# Fitting a minibinder to an oyster NADAR domain

This site posed a problem of mixed chemistry: hydrophobic side chains lay among charged groups and exposed backbone, spread over helices and loops. Covering such a surface displaces water, which generally pays off at nonpolar groups but is costly at polar ones unless they find new partners.

The target was a NADAR domain-containing protein from oysters (Ostreidae): MSAKDVLSNFYPCELDICGVNHKSAEHAFQYIKAVRCGDLEAANTIKEADTALSALRFGKKVKVNQQWESTKAEVMQDILENKCVQVPMFQEKLRTSKQSTIFVEATFNDEWGSGLDRQGTLNTKPEHWPGSNKLGLLLKKIAKKVRKRKLSDSVNRKQRNSNRDQSRQLNIVQMLKQLRTASDSDVSGCNPDSDSSSDEGK

The starting design was a 78-residue minibinder: GLSLEEIAKEIAKAVLEAKKNGNYNKEFLEEIFEKYDDEIDELFDKYQKELEKAHFELDFDGDYDEYMLGFILKYFAQ

This is the structural model for those sequences.
Amino acid sequence: MSAKDVLSNFYPCELDICGVNHKSAEHAFQYIKAVRCGDLEAANTIKEADTALSALRFGKKVKVNQQWESTKAEVMQDILENKCVQVPMFQEKLRTSKQSTIFVEATFNDEWGSGLDRQGTLNTKPEHWPGSNKLGLLLKKIAKKVRKRKLSDSVNRKQRNSNRDQSRQLNIVQMLKQLRTASDSDVSGCNPDSDSSSDEGK
Amino acid sequence: GLSLEEIAKEIAKAVLEAKKNGNYNKEFLEEIFEKYDDEIDELFDKYQKELEKAHFELDFDGDYDEYMLGFILKYFAQ
Repeated sequence: MSAKDVLSNFYPCELDICGVNHKSAEHAFQYIKAVRCGDLEAANTIKEADTALSALRFGKKVKVNQQWESTKAEVMQDILENKCVQVPMFQEKLRTSKQSTIFVEATFNDEWGSGLDRQGTLNTKPEHWPGSNKLGLLLKKIAKKVRKRKLSDSVNRKQRNSNRDQSRQLNIVQMLKQLRTASDSDVSGCNPDSDSSSDEGK
Repeated sequence: GLSLEEIAKEIAKAVLEAKKNGNYNKEFLEEIFEKYDDEIDELFDKYQKELEKAHFELDFDGDYDEYMLGFILKYFAQ
């Protein structure tokens, strides 16, 4: 999925996560990975990267630990929930999706994507994809929540996200201060590009 | 040794053949990056502006590895 698709982690947007501004979901994911894995030089480079592609490249060089691997899905979910609140086009795309919509990351990434490129993914039934498509499943989960929130969305969403964001902000700020002197992290590796399709016939 | 651009053309040829033969898959990507990781990294540095422009203007899909090979194929397959 390209940077022109709002569902893509490469889509340029401003995301404020625990007081740190990021230029895309990809920037946020790679930044948090670098911080939690104790690579503060990479974290700073990622934050300043002009594009999501550059952020991903710098993030690939970060040596990951087991704690990152065990928690990276939770980090991605938090990023995408923040994107849903902060990027109206992303929320609208999820809200207008159908229950039958299949979100898929059509990349060779076996964890986050289908494990196949675009042509392979389209030519293979979802139950036969070699990859777990965790990114597509997260998008489906968030879309389901958004479709349920028709009334008072701005008030209710703002209050819930504020409480959650405050708790996570405190944790990340504490980790950042500690990571100038230590390198303990519980977040894990690869951030696939999103290649979601709402198109069942293609 | 070969120049960076000559290596890029060699990679582009391998990608093209893999796509034609139905061998363009995860194992192929792993083999290419294992063999040419440093050169692909240098290609990113040298052609960063073109890569970033292509990212927004050309509909390259995929992970970093797929994106780099797509770029190499498009710009060096001659």

All structures and binding changes here were computed, and none was measured. Each mutant was built on the best design so far, the incumbent, and its mutations were carried forward only if it beat that design. Target residues are always identified as such; all others belong to the binder.

## 1. D65E and E66Q

Carrying D65E and E66Q, the design was predicted to bind more strongly than the start, and it became the incumbent. Both helix 3 positions kept their contacts. E65 formed a salt bridge with target K60, although it also approached the like-charged target D199. Q66 packed against target T107 and F108 and hydrogen-bonded to the latter's backbone. A neutral amide may have been cheaper to bury there than a carboxylate, but neither mutation was tested alone.

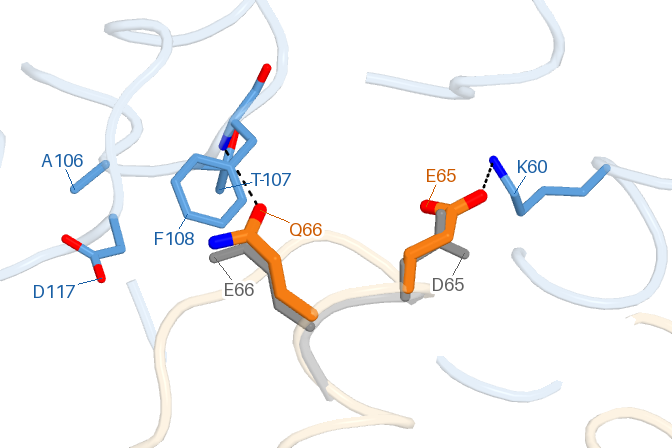
D65E and E66Q, with old side chains gray and new ones orange, beside target K60, T107 and F108 in blue. In every panel, a dashed line is a polar contact in that particular model; the text counts only contacts that most of the models share.

## 2. L29A, D38K and H55Y

For the L29A, D38K and H55Y mutant, binding was expected to be stronger than the incumbent's, and all three helix 2 mutations were kept. H55 had rested against target F10 and L53. Y55 also reached target A3 and T51 and hydrogen-bonded to the backbone of target F10. A29 still touched target F108, and position 38 stayed out of contact. The larger ring and its hydroxyl offered a plausible, unproven explanation.

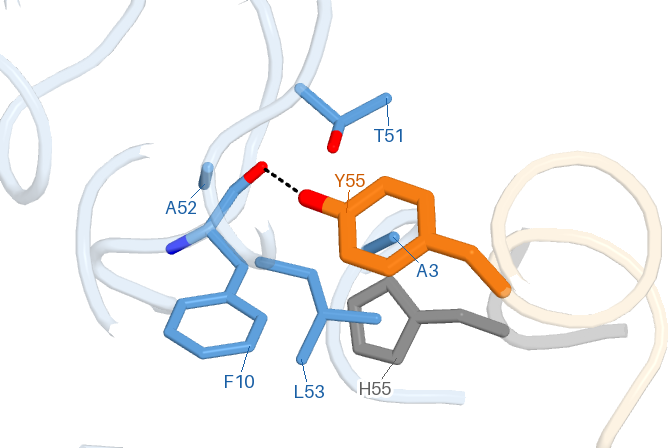
H55Y among target A3, F10, T51 and L53.

## 3. F44D and D63Q

The F44D and D63Q mutant bound far worse in the model. In helix 2, D44 gained a salt bridge with target R57 but gave up the ring's packing on target L53, while D41 lost its bonds to target R57 and K61. New contacts between loop residue Q63 and target F108 and N109 apparently could not compensate.

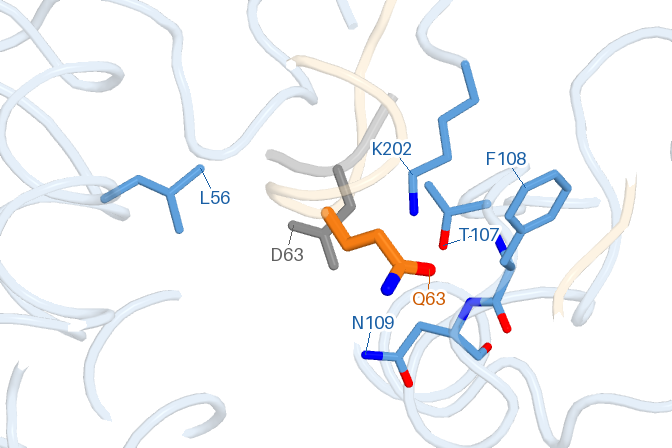
D63Q near target T107, F108 and N109.

## 4. N25E and F44L

The N25E and F44L mutant was computed to be a far worse binder than the incumbent. Loop residue N25 had only grazed target F108, whereas F44 had covered target L53 and R57. The mutant could not be placed reliably on the target, so no new contacts were available to explain the loss.

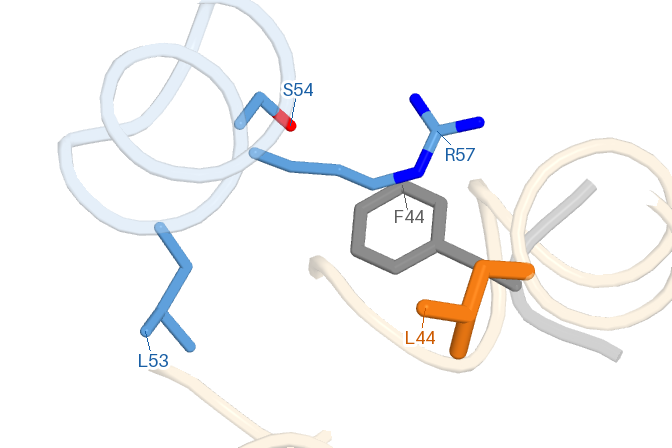
F44L beside target L53, S54 and R57.

## 5. N25F and F60V

With N25F and F60V, the design was a weaker predicted binder. Both loop positions remained peripheral, F25 brushing target F108 and V60 target S2. Elsewhere, E52 lost its hydrogen bond to target S54 while D61 gained contacts. These shifts gave no clear explanation.

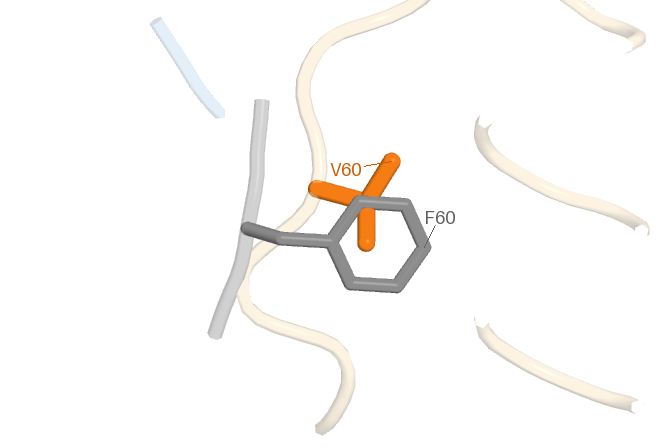
F60V, with no target residue close enough to be drawn.

## 6. D45G and Y55R

For D45G with Y55R, expected binding was far weaker. G45 lost the salt bridge to target R57, and R55 retained only target A3 from the tyrosine's partners. Glycine may also have destabilized helix 2. Either mutation could have been costly.

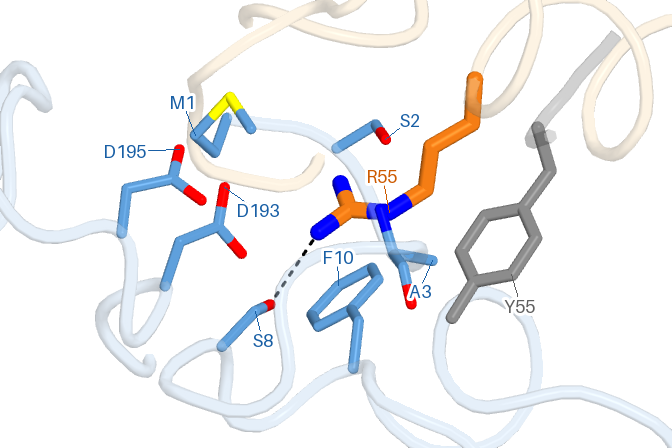
Y55R near target M1, S2, A3 and F10.

## 7. L51I and K74Y

The L51I and K74Y mutant was predicted to bind better, and it became the incumbent. In helix 2, I51 lightly touched target L53, where leucine had made no lasting contact. Position 74, in helix 3, stayed off the target. So small a change in contacts left the gain largely unexplained.

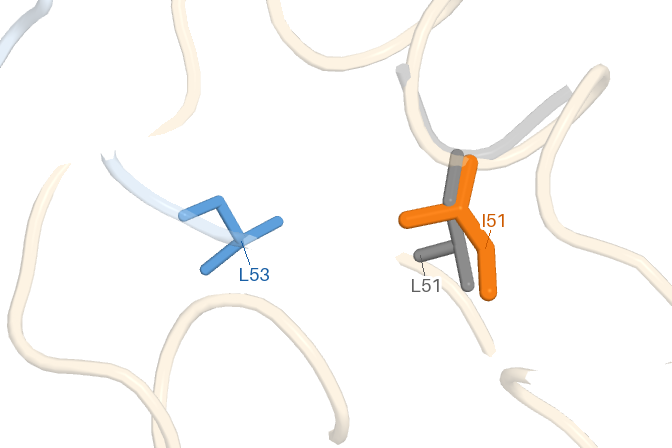
L51I beside target L53.

## 8. D45Y, F56E and D61M

The D45Y, F56E and D61M mutant was a far worse binder in the model. Y45 lay against target R57 but could not pair with its charge. E56 exchanged packing on target T51 for a backbone hydrogen bond to target K4, and loop residue M61 touched target M1 without aspartate's hydrogen bond. Packing seemed a poor substitute for the lost polar bonds.

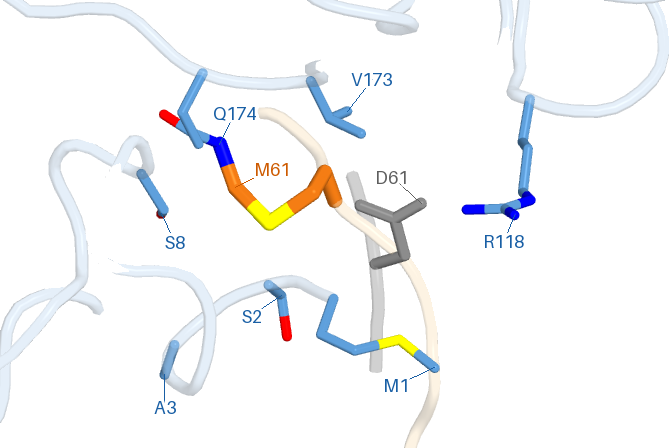
D61M near target M1, S2 and R118.

## 9. Y64W and Y67E

Carrying Y64W and Y67E in helix 3, the design was predicted to bind far more weakly. W64 kept tyrosine's partners, target L53, L56, R57 and K60. E67 still met target L53 and added target F10. Placing a carboxylate against these hydrophobic residues was a likely penalty, although tryptophan's bulk could also have mattered.

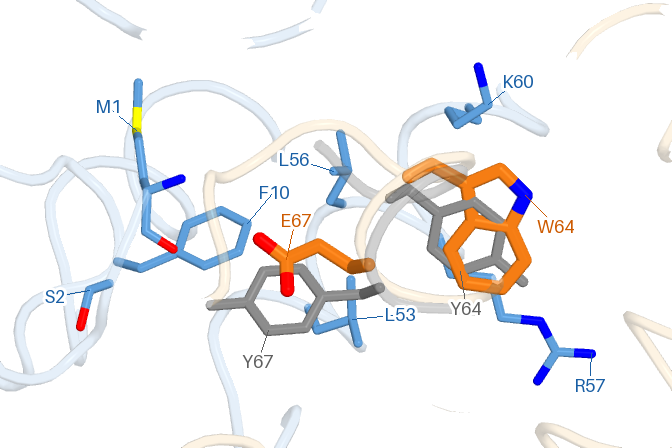
Y64W and Y67E with target F10, L53, L56, R57 and K60.

## 10. F56V, D63E and Y67D

For the F56V, D63E and Y67D mutant, computed binding was weaker. V56 no longer reached target T51, and E63 lost the hydrogen bond to target N109. D67 again set an acid against target L53, consistent with that surface preferring an uncharged ring.

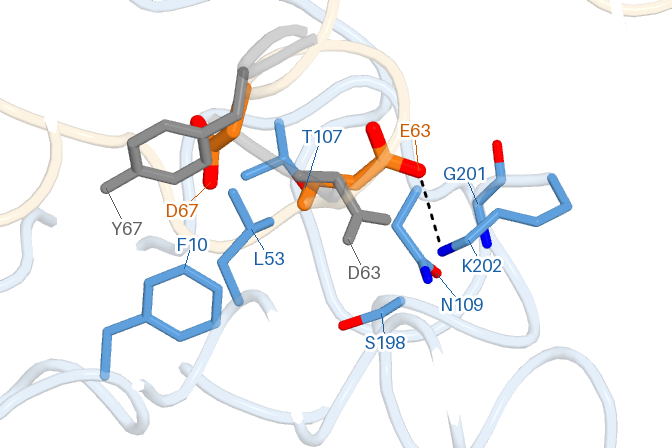
D63E and Y67D with target F10, L53, T107 and N109.

## 11. G1Q, E52Q and Y55T

The G1Q, E52Q and Y55T mutant was predicted to bind worse. The binder's N-terminus stayed off the target. In helix 2, Q52 still packed against target T51 and removed a possible repulsion from target D50, but lost the hydrogen bond to target S54. T55 merely grazed target L53, probably being too short to fill tyrosine's space.

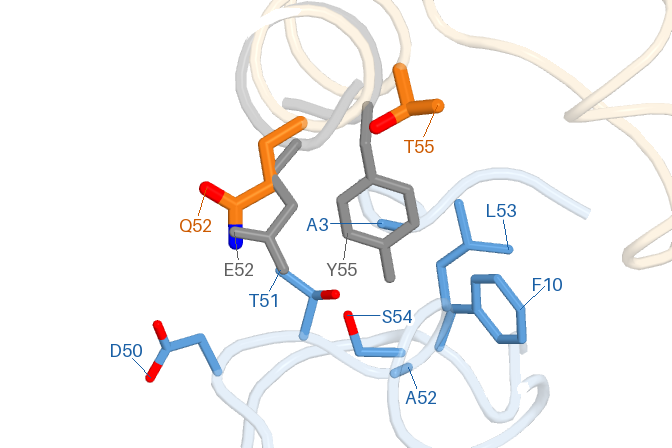
E52Q and Y55T with target F10, D50, T51, L53 and S54.

## 12. Y24M and D41T

The Y24M and D41T mutant was modelled as a far worse binder. Loop residue M24 only skimmed target F108, where tyrosine had packed. In helix 2, T41 kept the backbone hydrogen bond to target R57 but lost the salt bridges to target R57 and K61. Both ring contact and charge pairing may have mattered.

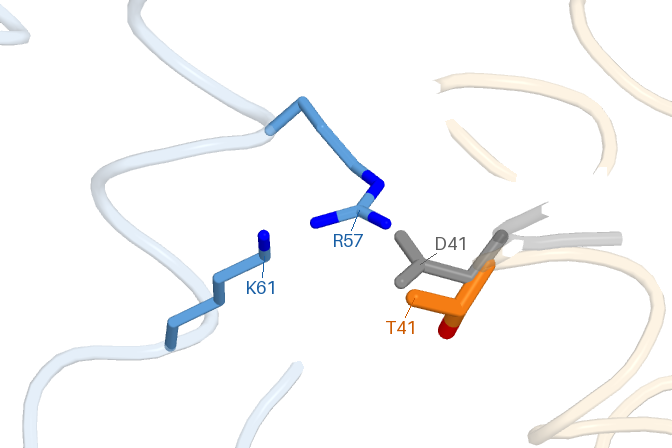
D41T beside target R57 and K61.

## 13. D61A and Q66E

With D61A and Q66E, the design was expected to be a weaker binder. A61 lost the hydrogen bond to the backbone of target M1. E66 kept glutamine's contacts but restored the charge removed in mutant 1. This fitted a preference for the amide without isolating it.

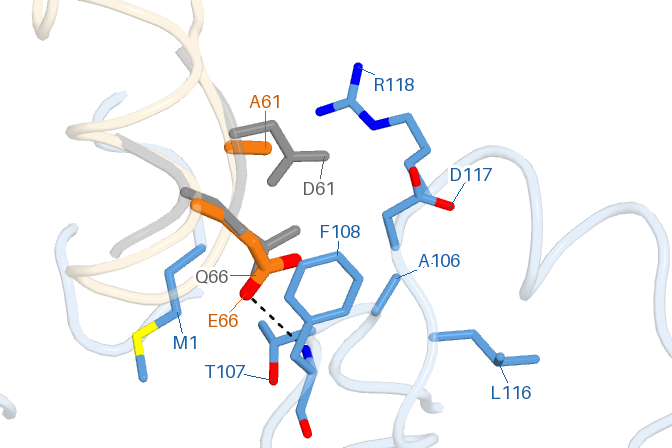
D61A and Q66E with target M1, T107, F108 and R118.

## 14. E52Q and Y55N

For E52Q with Y55N, predicted binding was weaker. Q52 again lost the hydrogen bond to target S54, and N55 made only glancing contact with target A3 and L53. The resemblance to mutant 11 suggested that G1Q had mattered little, but left positions 52 and 55 entangled.

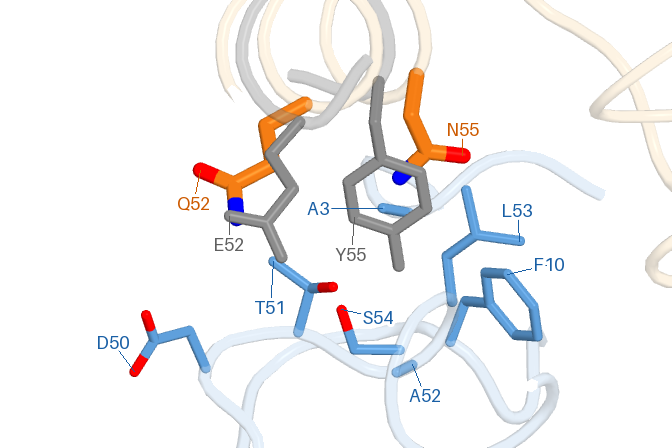
E52Q and Y55N with target A3, F10, T51, L53 and S54.

## 15. D61L, D63V and E65R

The D61L, D63V and E65R mutant bound far worse in the model. The nonpolar loop side chains could not make the aspartates' hydrogen bonds to target M1 and N109. R65 lost contact altogether, perhaps repelled by target K60, the glutamate's former partner.

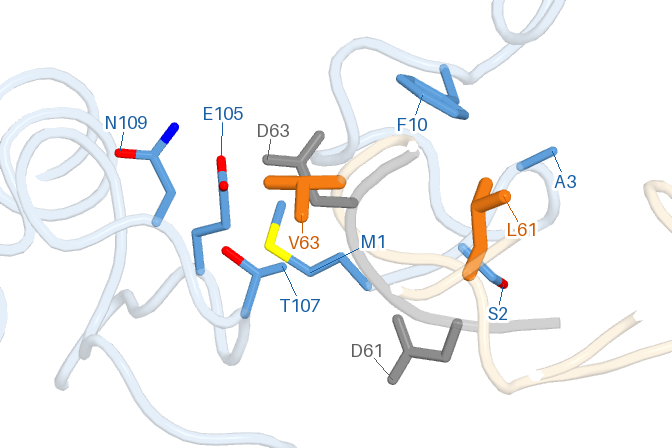
D61L and D63V with target M1, S2, T107 and N109.

## 16. Y55T, F60E and Q66D

The Y55T, F60E and Q66D mutant was a worse predicted binder. T55 retained only target L53, E60 remained peripheral, and D66 preserved glutamine's contacts. The missing tyrosine was a plausible cause, though the added charges could have contributed.

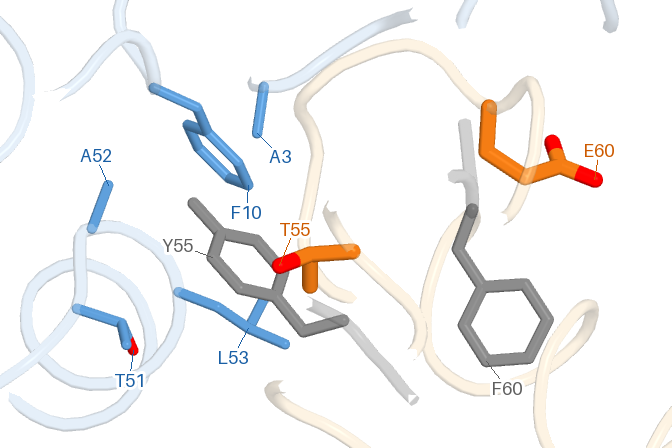
Y55T and F60E with target A3, F10, T51 and L53.

## 17. Y64L and Q66Y

Carrying Y64L and Q66Y, the design was computed to bind far more weakly. L64 held target L56 and R57 but lost target L53 and K60. Y66 lay against target F108 without the hydrogen bond to its backbone or the packing on target T107. Either loss could have been responsible.

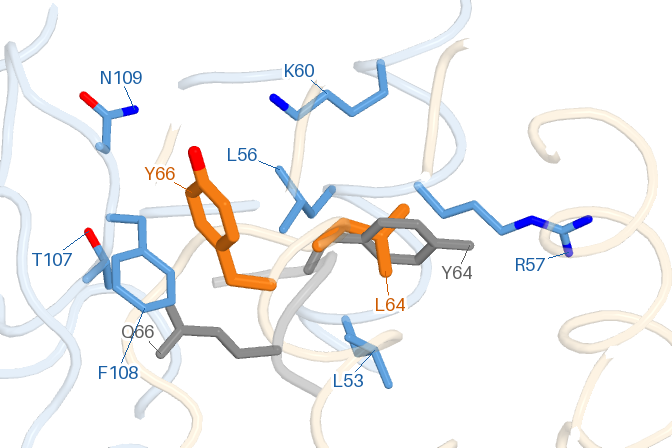
Y64L and Q66Y with target L53, L56, R57, K60 and F108.

## 18. Y64L and Q66R

For Y64L with Q66R, expected binding was also far weaker. L64 again missed target L53. R66 touched target F108 and D117 but lacked glutamine's hydrogen bond. Because this mutant and the previous one both lost the ring at 64 and the bond at 66, the effects could not be separated.

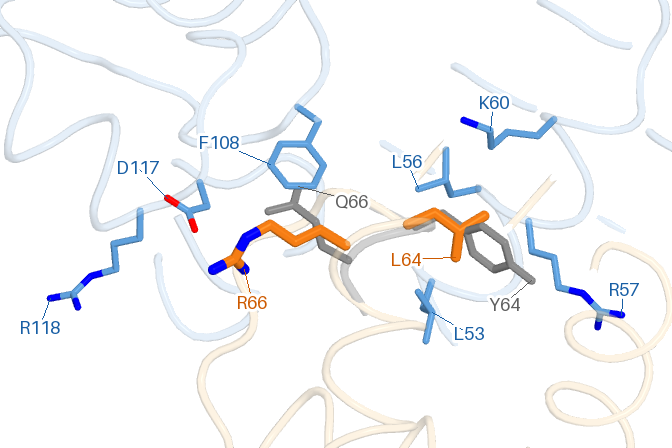
Y64L and Q66R with target L53, L56, R57, K60, F108 and D117.

## What the target wanted from a binder

The best design was mutant 7, carrying L29A, D38K, L51I, H55Y, D65E, E66Q and K74Y. It was predicted to bind far better than the start, through a confidently modelled interface.

Its sequence was: GLSLEEIAKEIAKAVLEAKKNGNYNKEFAEEIFEKYDKEIDELFDKYQKEIEKAYFELDFDGDYEQYMLGFILYYFAQ

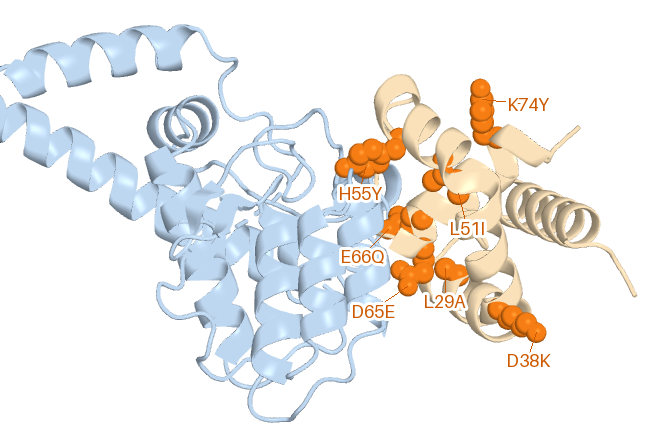
The whole final complex, with the target pale blue, the binder pale orange and side chains that differ from the start as orange spheres.

Since every mutant combined mutations, preferences at single positions remained inferences. The predictions favored aromatic side chains around target L53, supplied by F44, Y55, Y64 and Y67, with Y55 also bonding to the backbone of target F10. Beside these rings they favored acids at 41, 45 and 65, facing the basic patch of target R57, K60 and K61.

At target F108, the preferred combination included the ring of Y24 and the neutral, hydrogen-bonding Q66, while K26 paired with nearby target D110. E52, D61 and D63 supplied hydrogen bonds to target S54, M1 and N109, respectively.

The predictions disfavored designs that shrank or charged the central rings, removed the acids facing the basic patch, or traded the loop's hydrogen bonds for nonpolar contact.